The target is a bacterial YdhG-like domain-containing protein.

Target sequence: MDENKNIISTIDEYINQFSPDVQEKLQAIRQIIRENAPQAKEKISWQMPTYDLYGNLVHFAANKSHLGFYPGASGVENFLDKLAEYKNSKGAIQFPYSKPLPAELVAEIVRFRVAENKKYEEYKEEYKKEKKQSKKNKEEK

Starting nanobody binder, numbered sequentially along the chain: QLQLVESGGGLVQAGGSMRLSCAASRNIATYITGWHRQAPGKQRELVAKIFSDGTYYADSVKGRFTISRDNTKNTVYLQMNSLKVEDTAVYYCAAMDFSTSTEYWGQGTQVTVSS

Computed backbone of the complex, before any changes:
């Protein structure tokens, strides 16, 4: 008989696999992201909670000793002055379970990434309109 | 651009072992790397990943498969033991660069487990 719980497909399912203390941290960061990116869609990618707003926005994951937050390179680089107490690398920030989650810092990073994705999407849509109009003009000659 | 090339696939008897290798064209120490597989008529699924200080295994392979990474050789490995017919699939090496949110994929290697 096949076991039926091989696939995690929702962030709720992902969170439910951890201890209550870890679940509390995961729900806290999830709530911050939902409040600051209300238009983003929740999904699972690489078996990690992922938010999509015109492409990947942020990811997070429970690791052995820390909550991993993955806002991309720009989400780290633009906040380096506020990340001195946290291990970080290109695109990744570590929030130790032993410390309170820095809620306002996470919110700032999420809002920055939202603005970035929206600005890039606006540029892409304008380019597509210009390309379609140029093609239409050639065909009407 | 990161290139990933899989090797080590082929035909193996049920209960047997096989090791897959994935050579990366540059340093992958800061990437999430791993293996996905796609069986005929099924969706592609994450089999194992390695990133930072941790690993992940799908429940269907836990205890039988082991992922490892040699950052000096830019190579990711999947050791597959106690193979079952249901492990038959195309296995893809993949990497995610969180700095650009870019995924890179190999062309895949066929693993066929015969009963």
């Amino acid at each position: 008989m096949d076991e039926n719980k091989n696939i995690i497909s929702t962030i709720d399912e992902y969170i439910n696999q951890f201890s209550p203390d870890v679940q509390e941290k995961l729900q806290a960061i999830r709530q911050i992201i939902r409040e600051n990116a209300p238009q983003a869609k929740e999904k699972i990618s690489w078996q990690m909670p992922t938010y999509d707003l015109y492409g990947n926005l942020v990811h997070f994951a429970a690791n052995k000793s820390h909550l991993g937050f993955y806002p991309g390179a720009s989400g780290v680089e633009n906040f380096l002055d506020k990340l001195a107490e946290y291990k970080n690398s290109k695109g990744a920030i570590q929030f130790p379970y032993s410390k309170p989650l820095p809620a306002e810092l996470v919110a700032e990073i999420v809002r920055f990434r939202v603005a970035e994705n929206k600005k890039y999407e606006e540029y892409k849509e304008e380019y597509k309109k210009e390309k379609k109009q140029s093609k239409k003009n050639k065909e009407e000659k | 651009q990161l290139q990933l090339v899989e090797s080590g696939g082929g035909l193996v008897q049920a209960g047997g072992s096989m090791r897959l290798s994935c050579a990366a064209s540059r340093n992958i120490a800061t990437y999430i790397t791993g293996w996905h597989r796609q069986a005929p008529g099924k969706q592609r699924e994450l089999v194992a990943k390695i990133f930072s200080d941790g690993t992940y295994y799908a429940d269907s392979v836990k205890g039988r498969f082991t992922i490892s990474r040699d950052n000096t050789k830019n190579t990711v490995y999947l050791q597959m033991n106690s193979l079952k017919v249901e492990d038959t699939a195309v296995y893809y090496c993949a990497a995610m660069d969180f700095s650009t949110s870019t995924e890179y994929w190999g062309q895949g290697t066929q693993v066929t487990v015969s009963s």

Every structure and outcome here is computed, and none comes from a measurement.

Would the Y56W mutant outcompete the starting design for the target?

Yes, it is predicted to. In the binder's CDR2, Y56 rests against target Q47, whereas tryptophan also reaches target N6 and I7. Nearby, binder Y57 and D59 gain hydrogen bonds to target N6. The larger ring probably helps by bridging two target loops. This mutant becomes the running best.

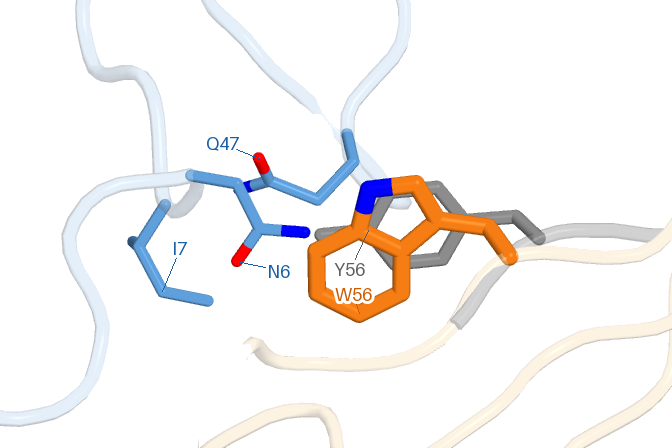
Y56W beside target N6, I7 and Q47, with the old side chain in gray, the new one in orange and target residues in blue. Here and below, any dashes link polar atoms that lie close in one sampled model; the discussion ignores those that don't recur across predictions.

Should S52G+S101L bind the target worse than the running best?

No, it is expected to bind better. In CDR3, leucine keeps serine's contact with target N56, adds a backbone hydrogen bond to it and reaches target G72, although binder S99 stops leaning on target A73. Binder position 52 makes no steady contact either way. The contacts point to leucine, but neither substitution is tested alone. Both are carried forward.

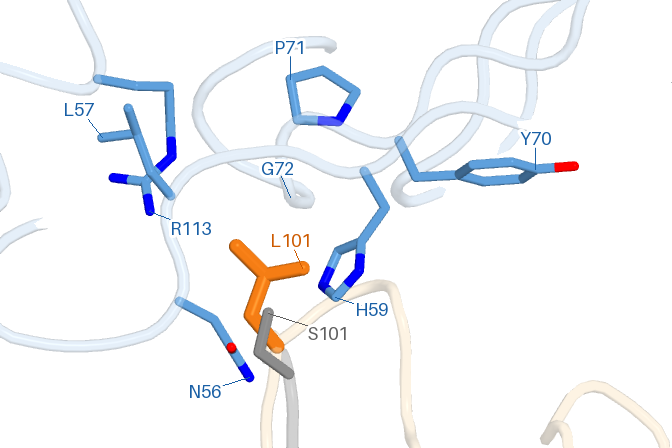
S101L among target N56, H59, Y70 and G72.

Can A95V+F98Y out-bind the running best?

No, it falls short in the prediction. The CDR3 ring at position 98 leaves target M48, H59 and Y70 for G91 and A92, and binder W56 loses target N6 and I7. Binder position 95 only grazes target W46 with either side chain. Giving up large hydrophobic neighbors may be costly, but the blame cannot be divided between the substitutions. Neither is kept.

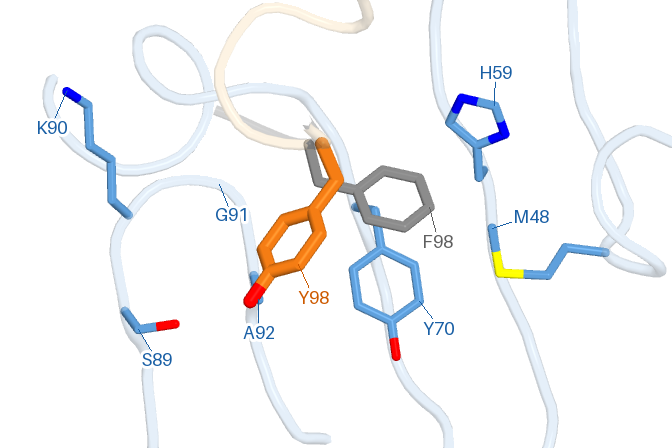
F98Y with target M48, H59, Y70, G91 and A92.

Is binding impaired by F98T?

Yes, predicted binding is weaker than the running best's. Phenylalanine lies against target M48, H59 and Y70, while threonine merely brushes target G72, A73, K90 and G91. A short polar side chain probably cannot fill the space the ring occupies, so F98 stays.

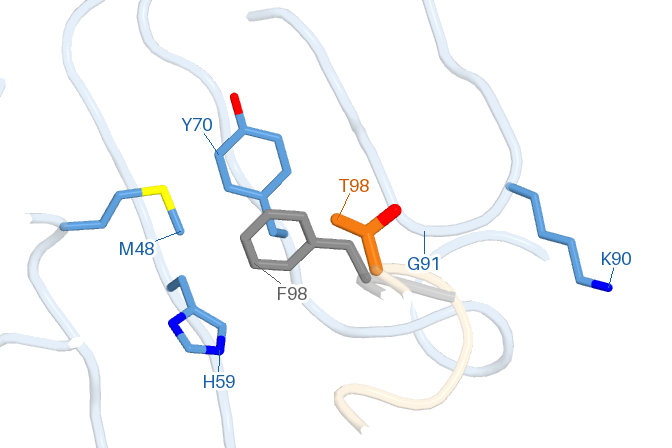
F98T with target M48, H59, Y70, K90 and G91.

Does the T33S mutant bind less or more avidly than the running best?

About equally avidly, as modelled. Both threonine and serine at this CDR1 position only skim target W46, so the methyl group that distinguishes them seems to contribute little. The substitution is not kept.

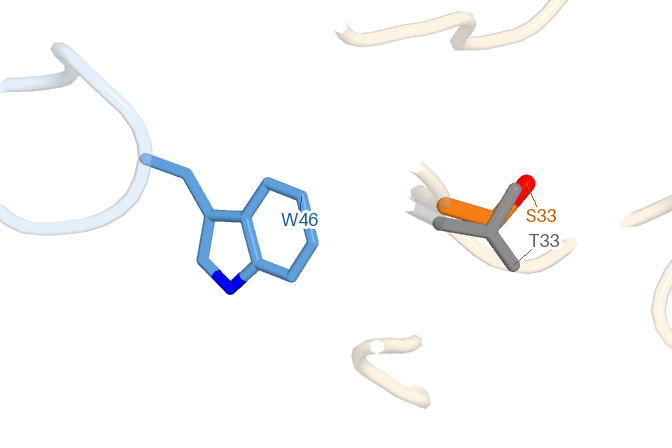
T33S near target W46.

Does K49D+A58H impair binding to the target?

Yes, computed binding falls below the running best's. Binder K49, in CDR2, lies along target W46 and hydrogen-bonds to its backbone. Aspartate still touches W46 but loses the bond, as suits a shorter side chain that cannot donate one. Histidine at binder position 58 gains a firmer contact with target I7, yet binder L46 and F51 lose target Q47 and Y70, respectively. The missing lysine bond is a plausible cause, though it is not isolated. The pair is dropped.

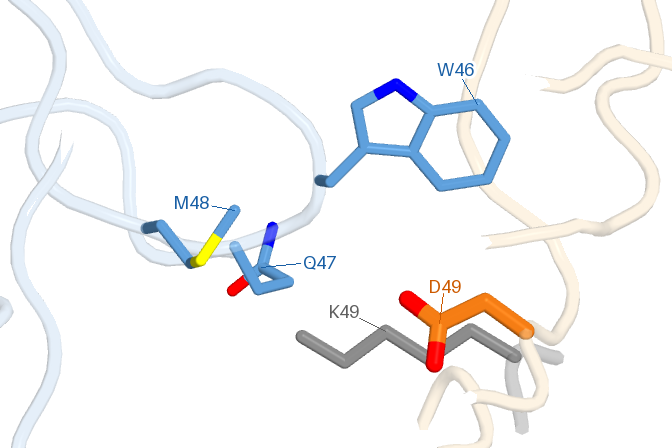
K49D beside target W46, Q47 and M48.

Would I32F+W56Y outcompete the running best for the target?

No, it is predicted to lose by a wide margin. Returning to tyrosine gives up the ring's contacts with target N6 and I7, and binder Y57 loses its backbone hydrogen bond to N6. In CDR1, F32 touches target M48 as well as W46, but binder F51 parts from target Y70. Undoing the earlier gain probably explains some of the loss, and the bulkier F32 may add to it. Neither is kept.

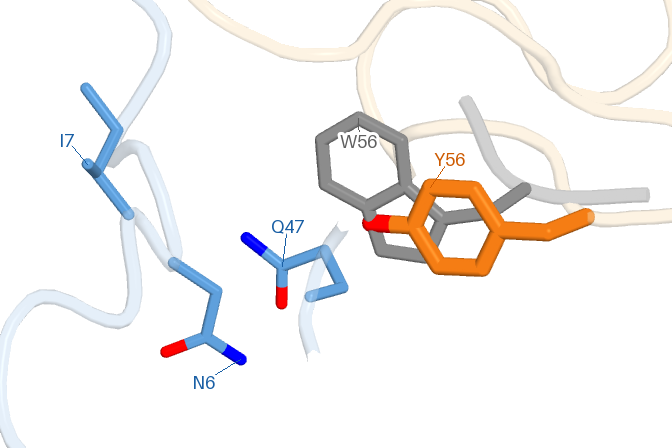
W56Y beside target N6, I7 and Q47.

Should the I32L mutant bind worse than the running best?

No, the prediction is that it binds better. Leucine sits against target W46, just as isoleucine does. Binder E103 gains a hydrogen bond to target S45, but that bond also appears in losing mutants, so the contacts do not explain the gain. Leucine's different branching may simply fit the tryptophan better. I32L joins the running best.

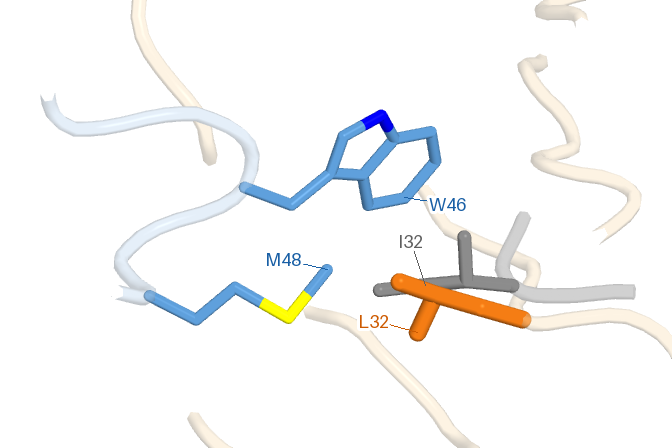
I32L next to target W46 and M48.

Can F51Y+M96L+E103D out-bind the running best?

Yes, as computed, it can. Binder Y51 keeps phenylalanine's contact with target Y70. In CDR3, L96 retains target W46 and adds target H59, while binder F98 trades H59 for target G91. The shorter D103 keeps the hydrogen bond to target W46 but loses the one to S45. Leucine may fill the space between W46 and H59 more snugly, although no single substitution can take the credit. All three are carried forward.

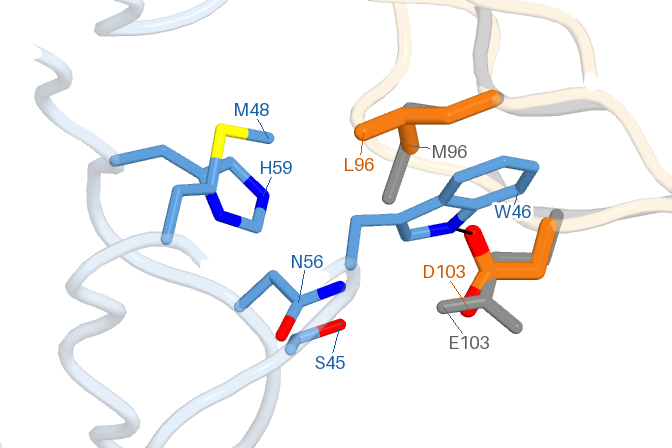
M96L+E103D with target S45, W46, M48, N56 and H59.

Is binding impaired by Y51L+W56S+A94I?

Yes, predicted binding is far weaker than the running best's. Binder L51 has no steady hold on target Y70, and S56 has none on target N6, I7 or Q47. Binder Y57 and D59 also lose backbone hydrogen bonds to N6. Isoleucine at 94 touches target W46 as alanine does, but binder H36 no longer reaches it. Removing two aromatic rings from CDR2 is the likely problem, though crowding by isoleucine may contribute. None is kept.

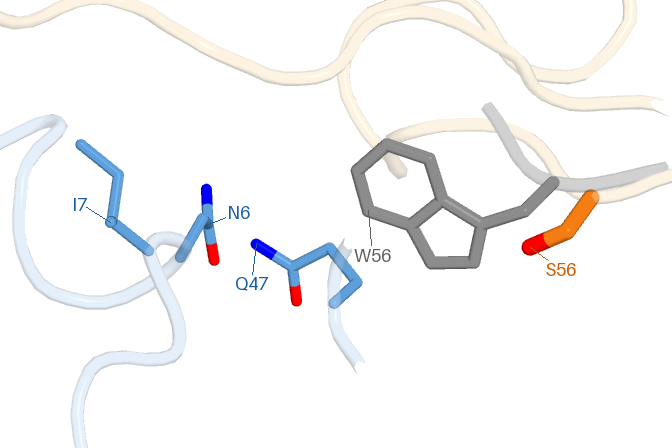
W56S beside target N6, I7 and Q47.

Does the F98S mutant bind less or more avidly than the running best?

Less avidly, according to the prediction. The ring's contacts with target M48, Y70 and G91 give way to glancing ones with G72, A73 and G91, and binder Y51 loses target Y70 too. As with threonine, a small polar residue seems to leave this patch poorly covered. F98 stays.

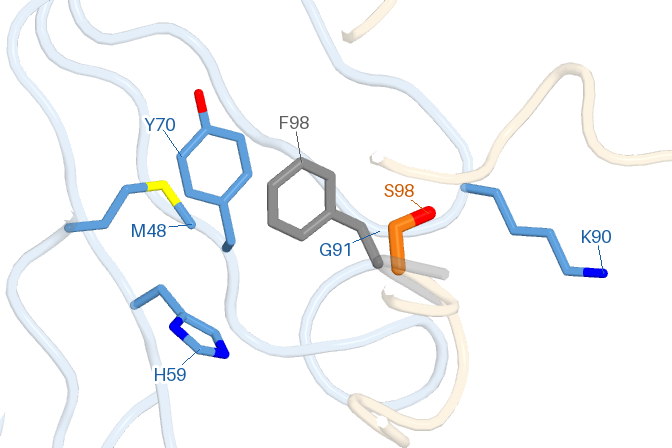
F98S with target M48, H59, Y70, K90 and G91.

Does Y31L+D103E impair binding to the target?

No, modelled binding stays about level with the running best's. Binder position 31 has no lasting target contact as tyrosine or leucine. The longer glutamate hydrogen-bonds to target S45 in place of W46, and binder F98 regains target H59. One polar contact may be standing in for another. The running best is unchanged.

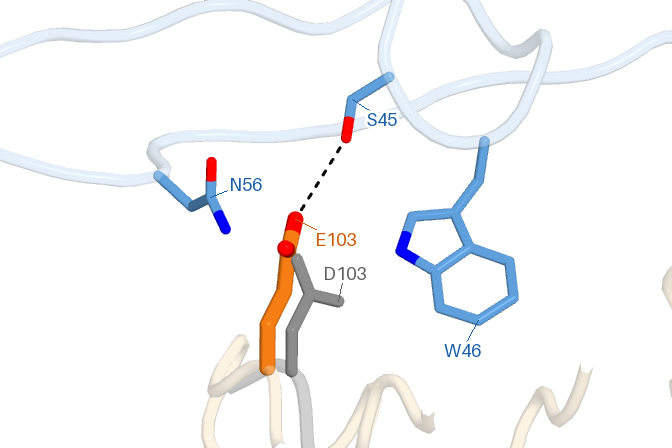
D103E near target S45, W46 and N56.

Would the A58S mutant outcompete the running best for the target?

Probably not, since the two are predicted to be evenly matched. Alanine in CDR2 lightly touches target N4, N6 and I7, and serine settles more closely against I7. Its hydroxyl gains no hydrogen bond to the target, which may be why little changes. A58 stays.

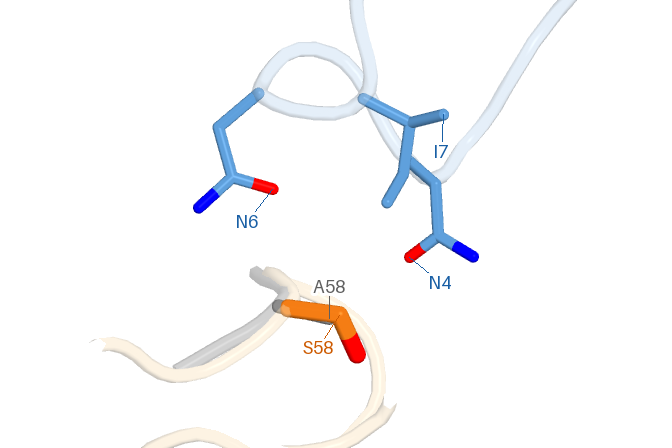
A58S near target N4, N6 and I7.

Should F98Y on its own bind worse than the running best?

No, it is expected to bind about the same. Tyrosine meets target M48, Y70 and G91 just as phenylalanine does, so the site appears to accept either ring. This casts suspicion on valine in A95V+F98Y, although the surrounding binder has changed since that mutant. The substitution is not kept.

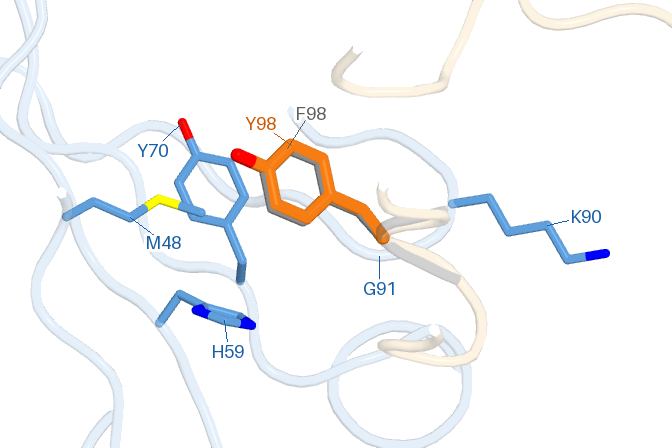
F98Y with target M48, H59, Y70, K90 and G91.

Can the D103T mutant out-bind the running best?

No, the prediction is roughly a tie. Threonine preserves aspartate's hydrogen bond to target W46 and also nestles against that residue, while binder L32 gains target M48. A hydrogen-bonding group seems to matter more here than a negative charge. D103 stays.

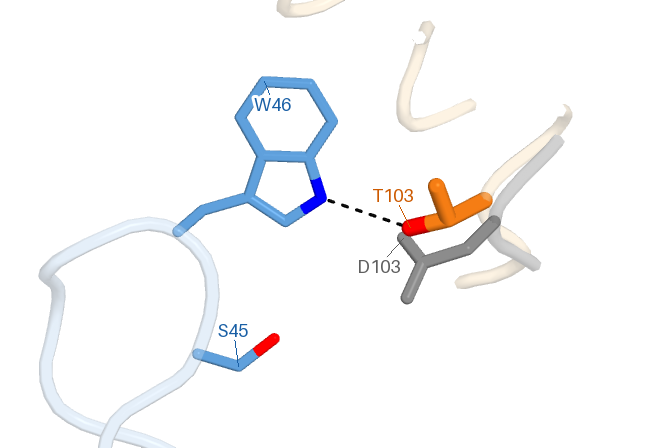
D103T beside target S45 and W46.

Is binding impaired by Y51K+F98Y+D103W?

Yes, it is predicted to be far weaker than the running best's. Beforehand, binder Y51 and F98 both meet target Y70, and binder D103 hydrogen-bonds to target W46. The mutant cannot be placed reliably on the target, so its contacts are unknown. Since F98Y alone is tolerated, the likelier causes are a charge replacing the ring at 51, the added bulk at 103, or both. None is kept.

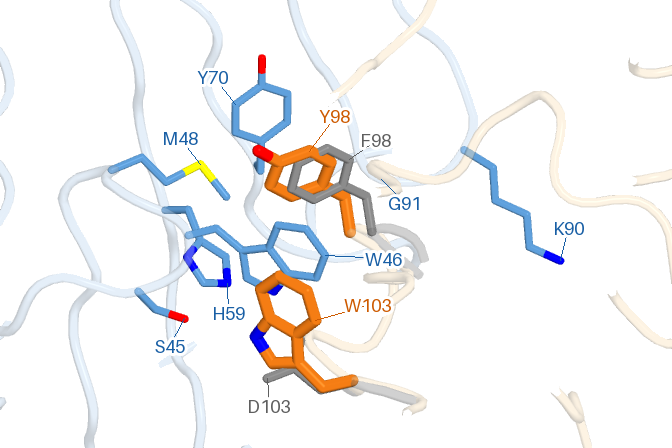
F98Y+D103W, laid onto the running best's pose, with target S45, W46, M48, H59 and Y70.

The overall best design carries I32L+F51Y+S52G+Y56W+M96L+S101L+E103D. It is predicted to bind far better than the starting design, and its interface is modelled with confidence.

Final sequence: QLQLVESGGGLVQAGGSMRLSCAASRNIATYLTGWHRQAPGKQRELVAKIYGDGTWYADSVKGRFTISRDNTKNTVYLQMNSLKVEDTAVYYCAALDFSTLTDYWGQGTQVTVSS

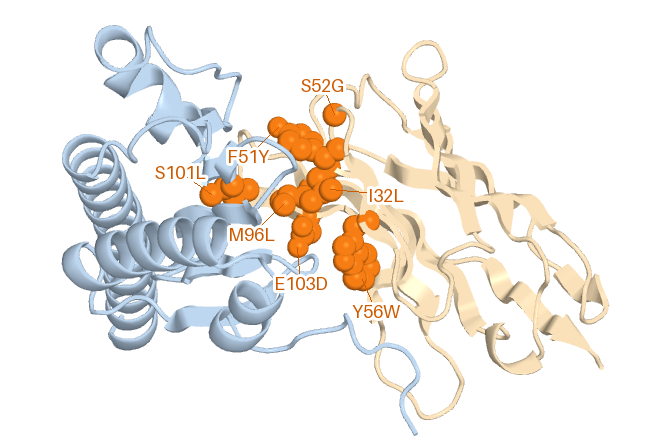
The whole final complex, with the target in pale blue, the binder in pale orange and the side chains that differ from the start as orange spheres.

The predictions favor a binder that surrounds target W46. Binder L32, H36, L46, A94 and L96 enclose it, while K49 and D103 supply hydrogen bonds. Leucine is preferred to isoleucine at binder position 32, and position 103 accepts modest polar side chains such as aspartate, glutamate or threonine.

They also favor three aromatic anchors on the binder: tryptophan at 56 across target N6, I7 and Q47, phenylalanine or tyrosine at 98 against target M48 and Y70, and a ring at 51 against target Y70. Around these, binder E45, Y57, D59 and S60 hydrogen-bond to target N4 or N6, and the backbones of binder S99 and L101 bond to target A73 and N56, respectively. The substitutions tried at binder positions 31 and 33, and serine at 58, make little predicted difference.

The clearest thing to avoid is a small polar residue at binder position 98. On the less certain evidence of combined substitutions, the predictions also disfavor removing the rings at 51 and 56, putting aspartate at 49, and adding bulk at 32, 94, 95 or, with tryptophan, 103.